# Shaping a minibinder against a HigA antidote protein

The target is a HigA family addiction module antidote protein from unclassified Xanthomonadales.

Target sequence: MATINKQRPPVHPGDILAEEFLLPMHMSQYRLAKECQMSPRHVNELVKRLRAVTAPTALALGKFFGVDPQWWMNLQSHYELELARRSTVVAKKVARVKPFANAA

Starting minibinder: SREAAIRALERLVEAIEEAHKHGDHSNEAIAKVTPAQLKILKRWVEKMKDEGLFDYYLYLFYVAFSDLGPVFEKLLEEEEKKAQ

Predicted starting complex, target first:
Amino acid sequence: MATINKQRPPVHPGDILAEEFLLPMHMSQYRLAKECQMSPRHVNELVKRLRAVTAPTALALGKFFGVDPQWWMNLQSHYELELARRSTVVAKKVARVKPFANAA
Amino acid sequence: SREAAIRALERLVEAIEEAHKHGDHSNEAIAKVTPAQLKILKRWVEKMKDEGLFDYYLYLFYVAFSDLGPVFEKLLEEEEKKAQ
């Protein structure tokens, strides 16, 4: 299993959108918004890690860029879980949760 | 090792390319990879050759290409045995 350096911020789907699609294709956020039926503000918030990729967004991005919509949802799910794992507030709450002991 | 992981991923890319070239749908995880996803995977494999970026892009591979994980792990085991 690979060891992940926890010093890096968790990857947000917006990072992948910007780095792997918009930047190499020289595509503006405004054009992406128009092509995917999203507001320019929506796209800007995705790129800035201020908005989650939802299923409707994953379907639009998947169709436009030719990737499985599940690809976007996996990135989003992983981001949310990783962010929560790094939260001391969440960690304290989870520490109080006891595993279900069916065999007990 | 890093070298074994990079070689395993290169073999995975080759397997996807061969399957697409021949219209081979026998491996469902490989068949599902779109041309755009393959381009991204190839870019990430190249970035992994930089030692400082290896862990980050391997992590991205496991997250974004999770269906390919079992195929990669099998290839990785083979490469690790060669490096023995």
């Amino acid at each position: 299993m690979a060891t992940i350096n926890k010093q890096r911020p968790p990857v947000h789907p917006g990072d992948i959108l910007a780095e792997e699609f918009l930047l190499p294709m020289h595509m503006s956020q405004y054009r992406l918004a128009k092509e995917c039926q999203m507001s320019p503000r929506h796209v800007n918030e995705l790129v800035k890690r201020l908005r989650a990729v939802t299923a409707p967004t994953a379907l639009a991005l998947g169709k436009f860029f030719g990737v499985d919509p599940q690809w976007w949802m996996n990135l989003q799910s992983h981001y949310e879980l990783e962010l929560a794992r790094r939260s001391t507030v969440v960690a304290k709450k989870v520490a109080r949760v006891k595993p279900f002991a069916n065999a007990a | 090792s890093r070298e074994a992981a990079i070689r395993a991923l290169e073999r995975l890319v080759e397997a996807i390319e061969e399957a697409h070239k021949h219209g081979d749908h026998s491996n469902e995880a490989i068949a599902k990879v779109t041309p755009a996803q393959l381009k991204i995977l190839k870019r990430w494999v190249e970035k992994m050759k930089d030692e400082g970026l290896f862990d980050y892009y391997l992590y991205l591979f496991y997250v974004a290409f999770s269906d390919l994980g079992p195929v990669f792990e099998k290839l990785l085991e083979e490469e690790e045995k060669k490096a023995q």

Every structure and outcome here is a computer prediction, with nothing measured in the lab.

## Helices 3 and 4 of the binder

The first candidate pairs p.Asp55Ser with p.Leu58Phe and ranks about level with the starting design. Both positions lie in helix 4, and neither holds a steady contact with the target before or after. The starting design remains the parent, the best design so far, on which the next candidate is built.

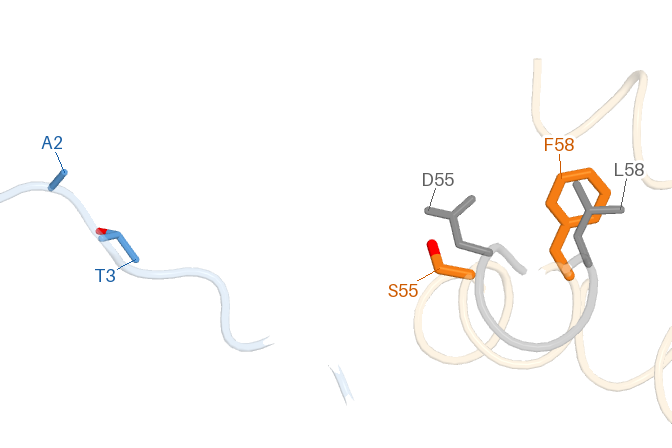
The edits p.Asp55Ser and p.Leu58Phe, with old side chains in gray, new ones in orange, and the target's Ala2 and Thr3 in blue. These views use one predicted model apiece and draw its polar contacts as dashes; the text follows the consensus of the predictions, so the two can differ.

In helix 3, p.Gln37Glu with p.Ile40Leu is predicted to boost binding. Glu37 keeps the glutamine's contact with target Val67, reaches Trp71 and hydrogen bonds to the backbone of Asp68. Leu40, like the isoleucine, rests against the target's aromatic Phe21 and Trp71. Elsewhere, binder Ala36 meets target Gly66, binder Arg43 meets target Pro24, and binder Tyr57 hydrogen bonds to target Glu20, suggesting a closer overall fit. Both edits enter the parent.

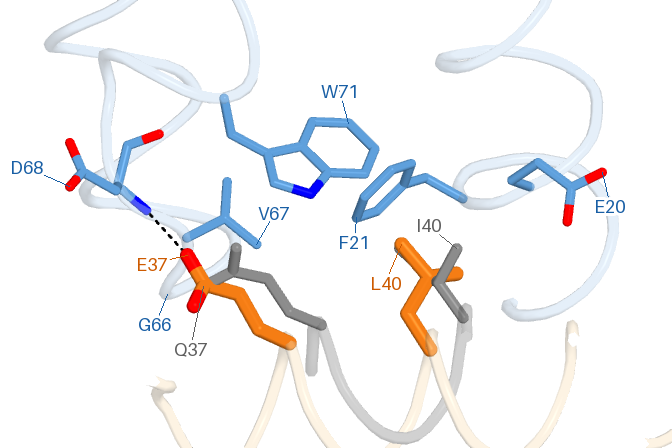
The edits p.Gln37Glu and p.Ile40Leu beside target Phe21, Val67, Asp68 and Trp71.

With p.Ala64Gln in helix 4, the candidate is a far poorer predicted binder. Alanine sits against target Trp71. Glutamine keeps that contact and adds a backbone hydrogen bond there and a contact with Leu75, but binder Tyr59 loses its hydrogen bond to target His78. The longer, polar side chain may crowd a snug hydrophobic spot, and Ala64 stays.

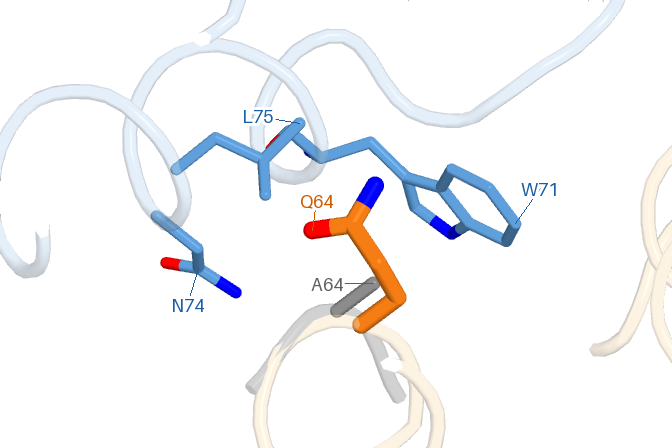
The edit p.Ala64Gln among target Trp71, Asn74 and Leu75.

Combining p.Tyr57Trp and p.Val63Leu, also in helix 4, is expected to hurt badly. Trp57 still lies against target Glu20 but lacks the tyrosine's hydrogen bond. Leu63 keeps target His78 and gains a backbone hydrogen bond to Asn74, while giving up Leu75. Among other shifts, binder Glu37 leaves target Trp71 and binder Leu40 leaves target Phe21, so the added bulk may disturb the fit widely. Neither edit is kept.

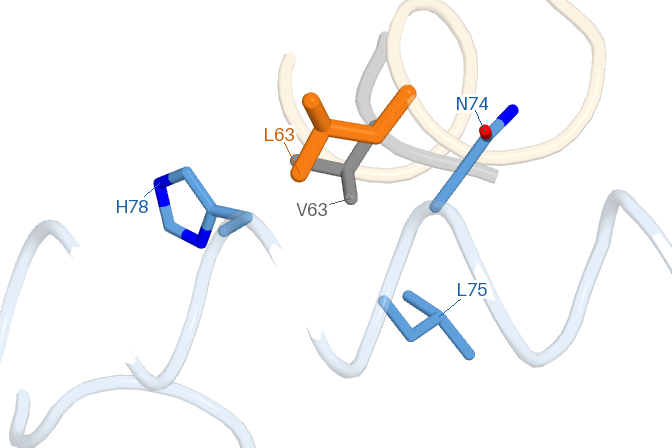
The edit p.Val63Leu with target Asn74, Leu75 and His78.

## Around the target's Glu19 and Glu20

The candidate carrying p.Gly52Val and p.Tyr57His ranks worse and is set aside. Position 52 has no lasting target contact in either form. The shorter His57 only grazes target Glu20, which gains a salt bridge from binder Lys47. Losing the tyrosine's hydrogen bond is a plausible cause, though the valine could also affect the binder's fold.

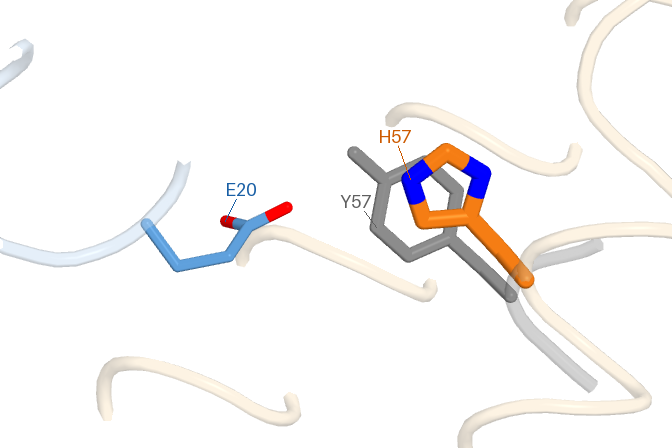
The edit p.Tyr57His next to target Glu20.

On its own, p.Tyr56Lys leaves predicted binding about unchanged. This helix 4 tyrosine lies against target Arg8 and Val11, whereas lysine forms a salt bridge with Glu19. Binder Tyr59 also lets go of target His78, while binder Val63 picks up target Asn74. The gains and losses seem to cancel, and the parent keeps Tyr56.

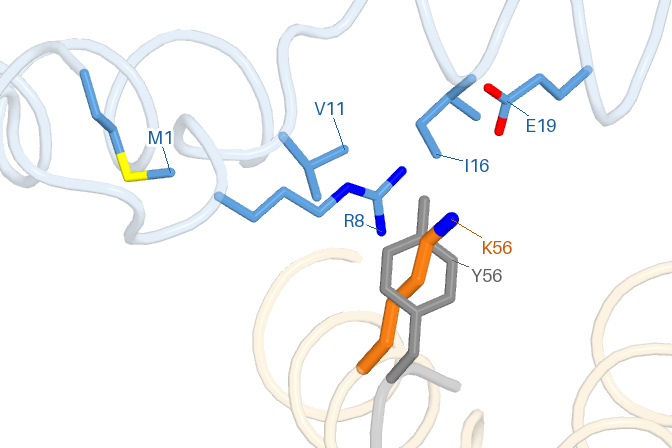
The edit p.Tyr56Lys with target Arg8, Val11, Ile16 and Glu19.

## The target-facing side of helix 3

Next come p.Arg2Glu and p.Leu40Ile, which together are predicted to diminish binding. Position 2, in helix 1, stays out of the interface. The restored Ile40 still touches target Phe21 and Trp71, but binder Arg43 and Tyr57 lose hydrogen bonds to target Glu20, and the contact with target Pro24 disappears. This undoes some gains that arrived with Leu40, suggesting that leucine's shape seats the helix better. The parent stands.

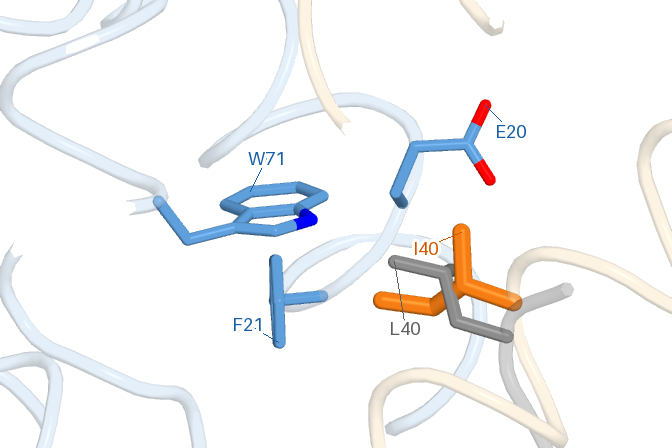
The edit p.Leu40Ile near target Glu20, Phe21 and Trp71.

A candidate with p.Glu37Gln and p.Arg43Gln is expected to be a weaker binder. Gln37 makes the same contacts as the glutamate. Gln43 gives up the arginine's salt bridge and backbone hydrogen bond to target Glu20, along with its contact with Pro24. Binder Lys47 pairs with that glutamate instead, and binder Phe65 slips off target Trp71. This candidate cannot show which edit is responsible, and it is not carried forward.

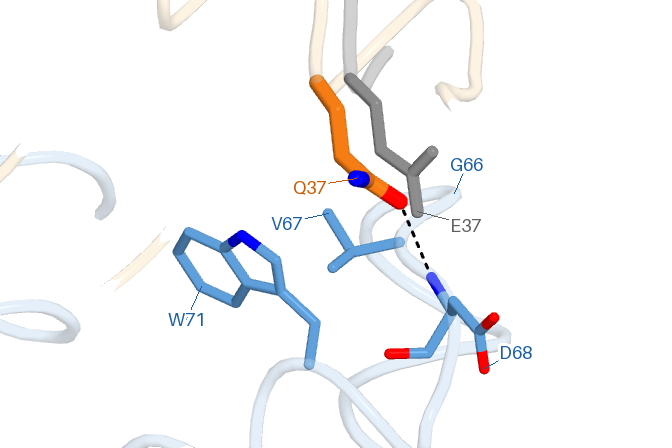
The edit p.Glu37Gln beside target Gly66, Val67, Asp68 and Trp71.

Pairing p.Leu40Glu with p.Lys47Met gives a candidate that ranks far worse. In the parent, Leu40 nestles against target Phe21 and Trp71, and binder Lys47 just brushes target Glu20. The candidate cannot be placed reliably on the target, so its contacts are unknown. Putting a negative charge against an aromatic patch is a likely cost, and both edits are dropped.

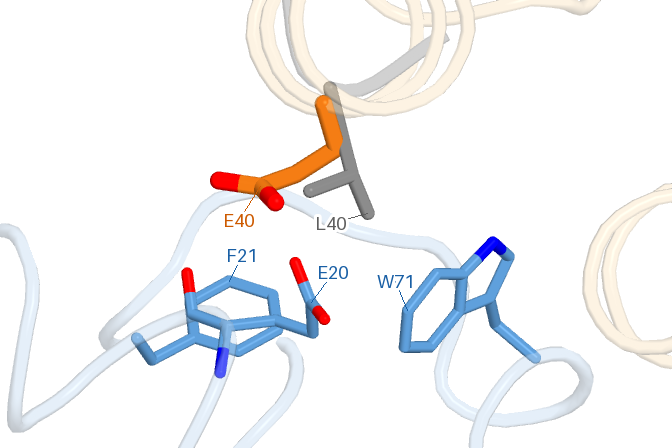
The edit p.Leu40Glu, drawn with target Glu20, Phe21 and Trp71.

## Helix 4 and its surroundings

The edits p.Tyr57Asn and p.Leu60Met are predicted to diminish binding sharply. Met60 touches target Val11 and Ile16 as leucine does, but the short Asn57 hardly reaches target Glu20. Binder Lys47 again pairs with that glutamate, and binder Phe65 loses target Trp71. The missing hydrogen bond from position 57 is once more a suspect, although the flexible methionine may contribute. The parent is unchanged.

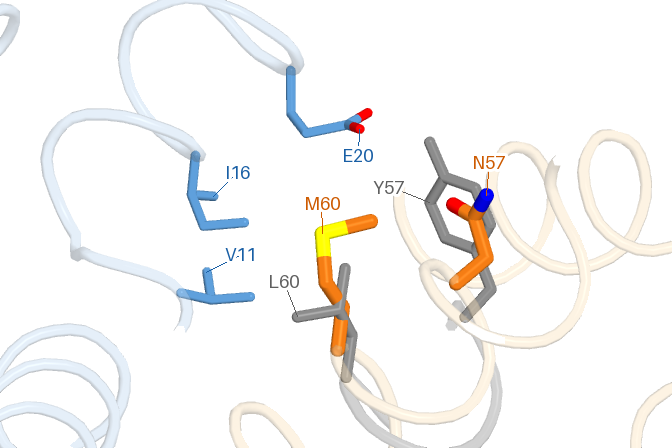
The edits p.Leu60Met and p.Tyr57Asn with target Val11, Ile16 and Glu20.

In the loop after helix 4, p.Phe65Tyr yields a better predicted binder. Either ring lies against target Trp71, and the added hydroxyl has no steady partner on the target, so the contacts do not explain the gain. Tyr65 joins the parent.

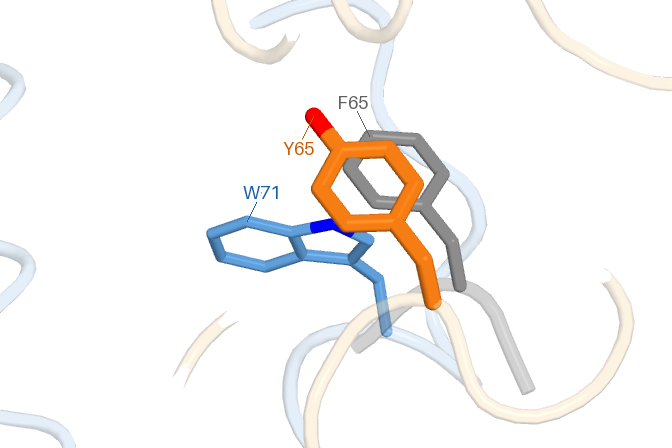
The edit p.Phe65Tyr beside target Trp71.

Making p.His22Glu in helix 1 and p.Glu51Pro in helix 4 has little effect on the ranking. Neither position engages the target before or after. Proline often disrupts helices, but the pair shows no clear net cost here, and neither edit is adopted.

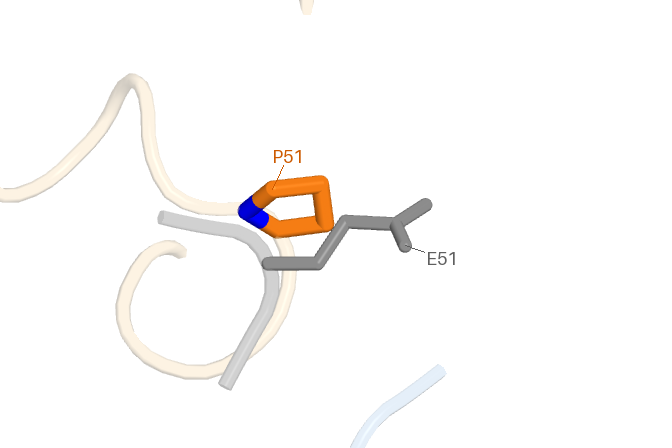
The edit p.Glu51Pro, with no target residue close enough to be drawn.

In helix 5, p.Leu76Glu is expected to hurt. Leucine only skims target Ala2, and glutamate makes no steady contact, while binder Tyr57 stops resting against target Glu20. The effect may be indirect, with leucine helping to hold the binder's helices in place. Leu76 stays.

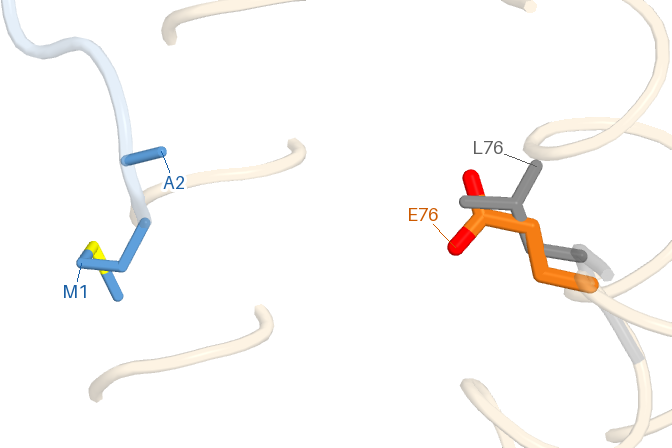
The edit p.Leu76Glu near target Met1 and Ala2.

## Across both contact helices

The combination of p.Arg43Gln and p.Leu60Ile is expected to make a stronger binder. Gln43 again gives up target Glu20 and Pro24, while binder Ile60 keeps the leucine's contacts with target Val11 and Ile16. Since Gln43 also appears in a candidate that ranks worse, isoleucine may supply the gain by fitting this hydrophobic patch better, but no candidate tests it alone. The arginine's salt bridge appears dispensable here, and both edits enter the parent.

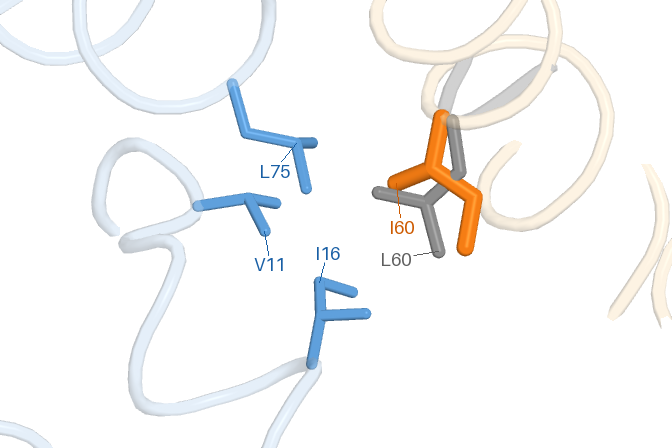
The edit p.Leu60Ile among target Val11, Ile16 and Leu75.

With p.Lys47Arg and p.Val63Ala, the candidate ranks worse. Lys47 now forms a salt bridge with target Glu20 in the parent, and arginine preserves it. The smaller Ala63 keeps target His78 but no longer reaches Leu75, and binder Tyr57 loses its packing against target Glu20. Looser packing is a reasonable explanation, and neither edit is retained.

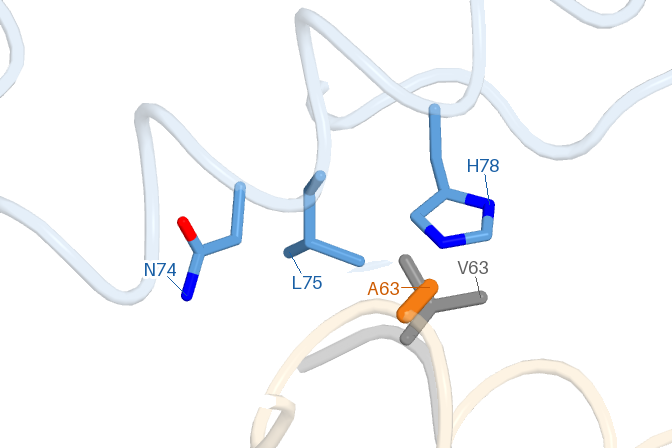
The edit p.Val63Ala with target Asn74, Leu75 and His78.

Together, p.Ala36Thr and p.Val63Asn come out about even with the parent. Where Ala36 touches only target Gly66, threonine adds Val67 and a hydrogen bond to the backbone of the target's Phe65. Binder Asn63 keeps target His78 but loses Leu75, and that histidine switches its hydrogen bond from binder Tyr59 to Ser66. The new contacts may offset the lost ones, and the parent stays as it is.

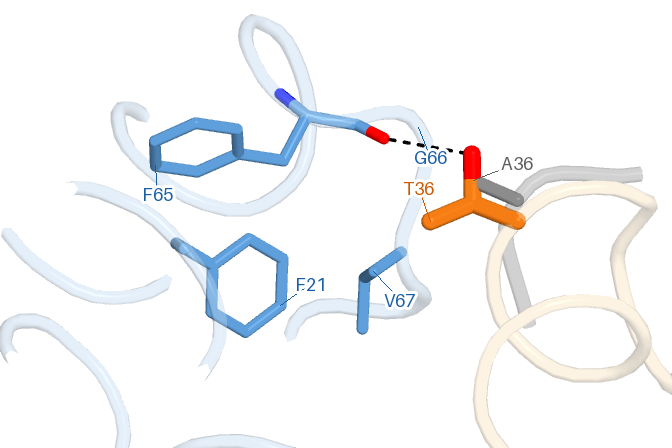
The edit p.Ala36Thr beside target Phe21, Phe65, Gly66 and Val67.

## The whole interface

The best design carries p.Gln37Glu, p.Ile40Leu, p.Arg43Gln, p.Leu60Ile and p.Phe65Tyr. It ranks far better than the start, and its interface is predicted with confidence.

Final sequence: SREAAIRALERLVEAIEEAHKHGDHSNEAIAKVTPAELKLLKQWVEKMKDEGLFDYYLYIFYVAYSDLGPVFEKLLEEEEKKAQ

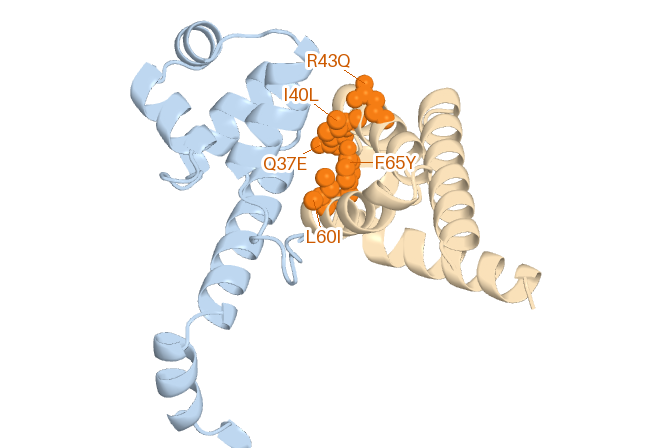
The final complex, with the target in pale blue, the binder in pale orange and side chains that differ from the start as orange spheres.

The predictions favor closely fitted nonpolar side chains on the target's hydrophobic patches. Binder Leu40 covers target Phe21 and Trp71, binder Ile60 covers target Val11 and Ile16, and binder Val63 meets target Leu75 and His78, although Asn63 is tolerated alongside Thr36. Next to target Trp71, single edits favor a small alanine over glutamine at binder position 64, and tyrosine over phenylalanine at 65.

Around this core, the favored design supplies polar partners. Binder Thr34 and Glu37 hydrogen bond to the target's loop backbone at Gly66 and Asp68. Binder Trp44 and Tyr57 hydrogen bond to target Glu20, and binder Lys47 answers its charge. Binder Tyr59 and Ser66 hydrogen bond to target His78 and Asn74, respectively.

The predictions argue against glutamine at binder position 64 and glutamate at 76. Less directly, because those edits come in pairs, they argue against a negative charge at 40 and against replacing Tyr57. Extra contacts alone do not ensure better predicted binding, so the safer choice is a side chain that fits while leaving its neighbors' contacts intact.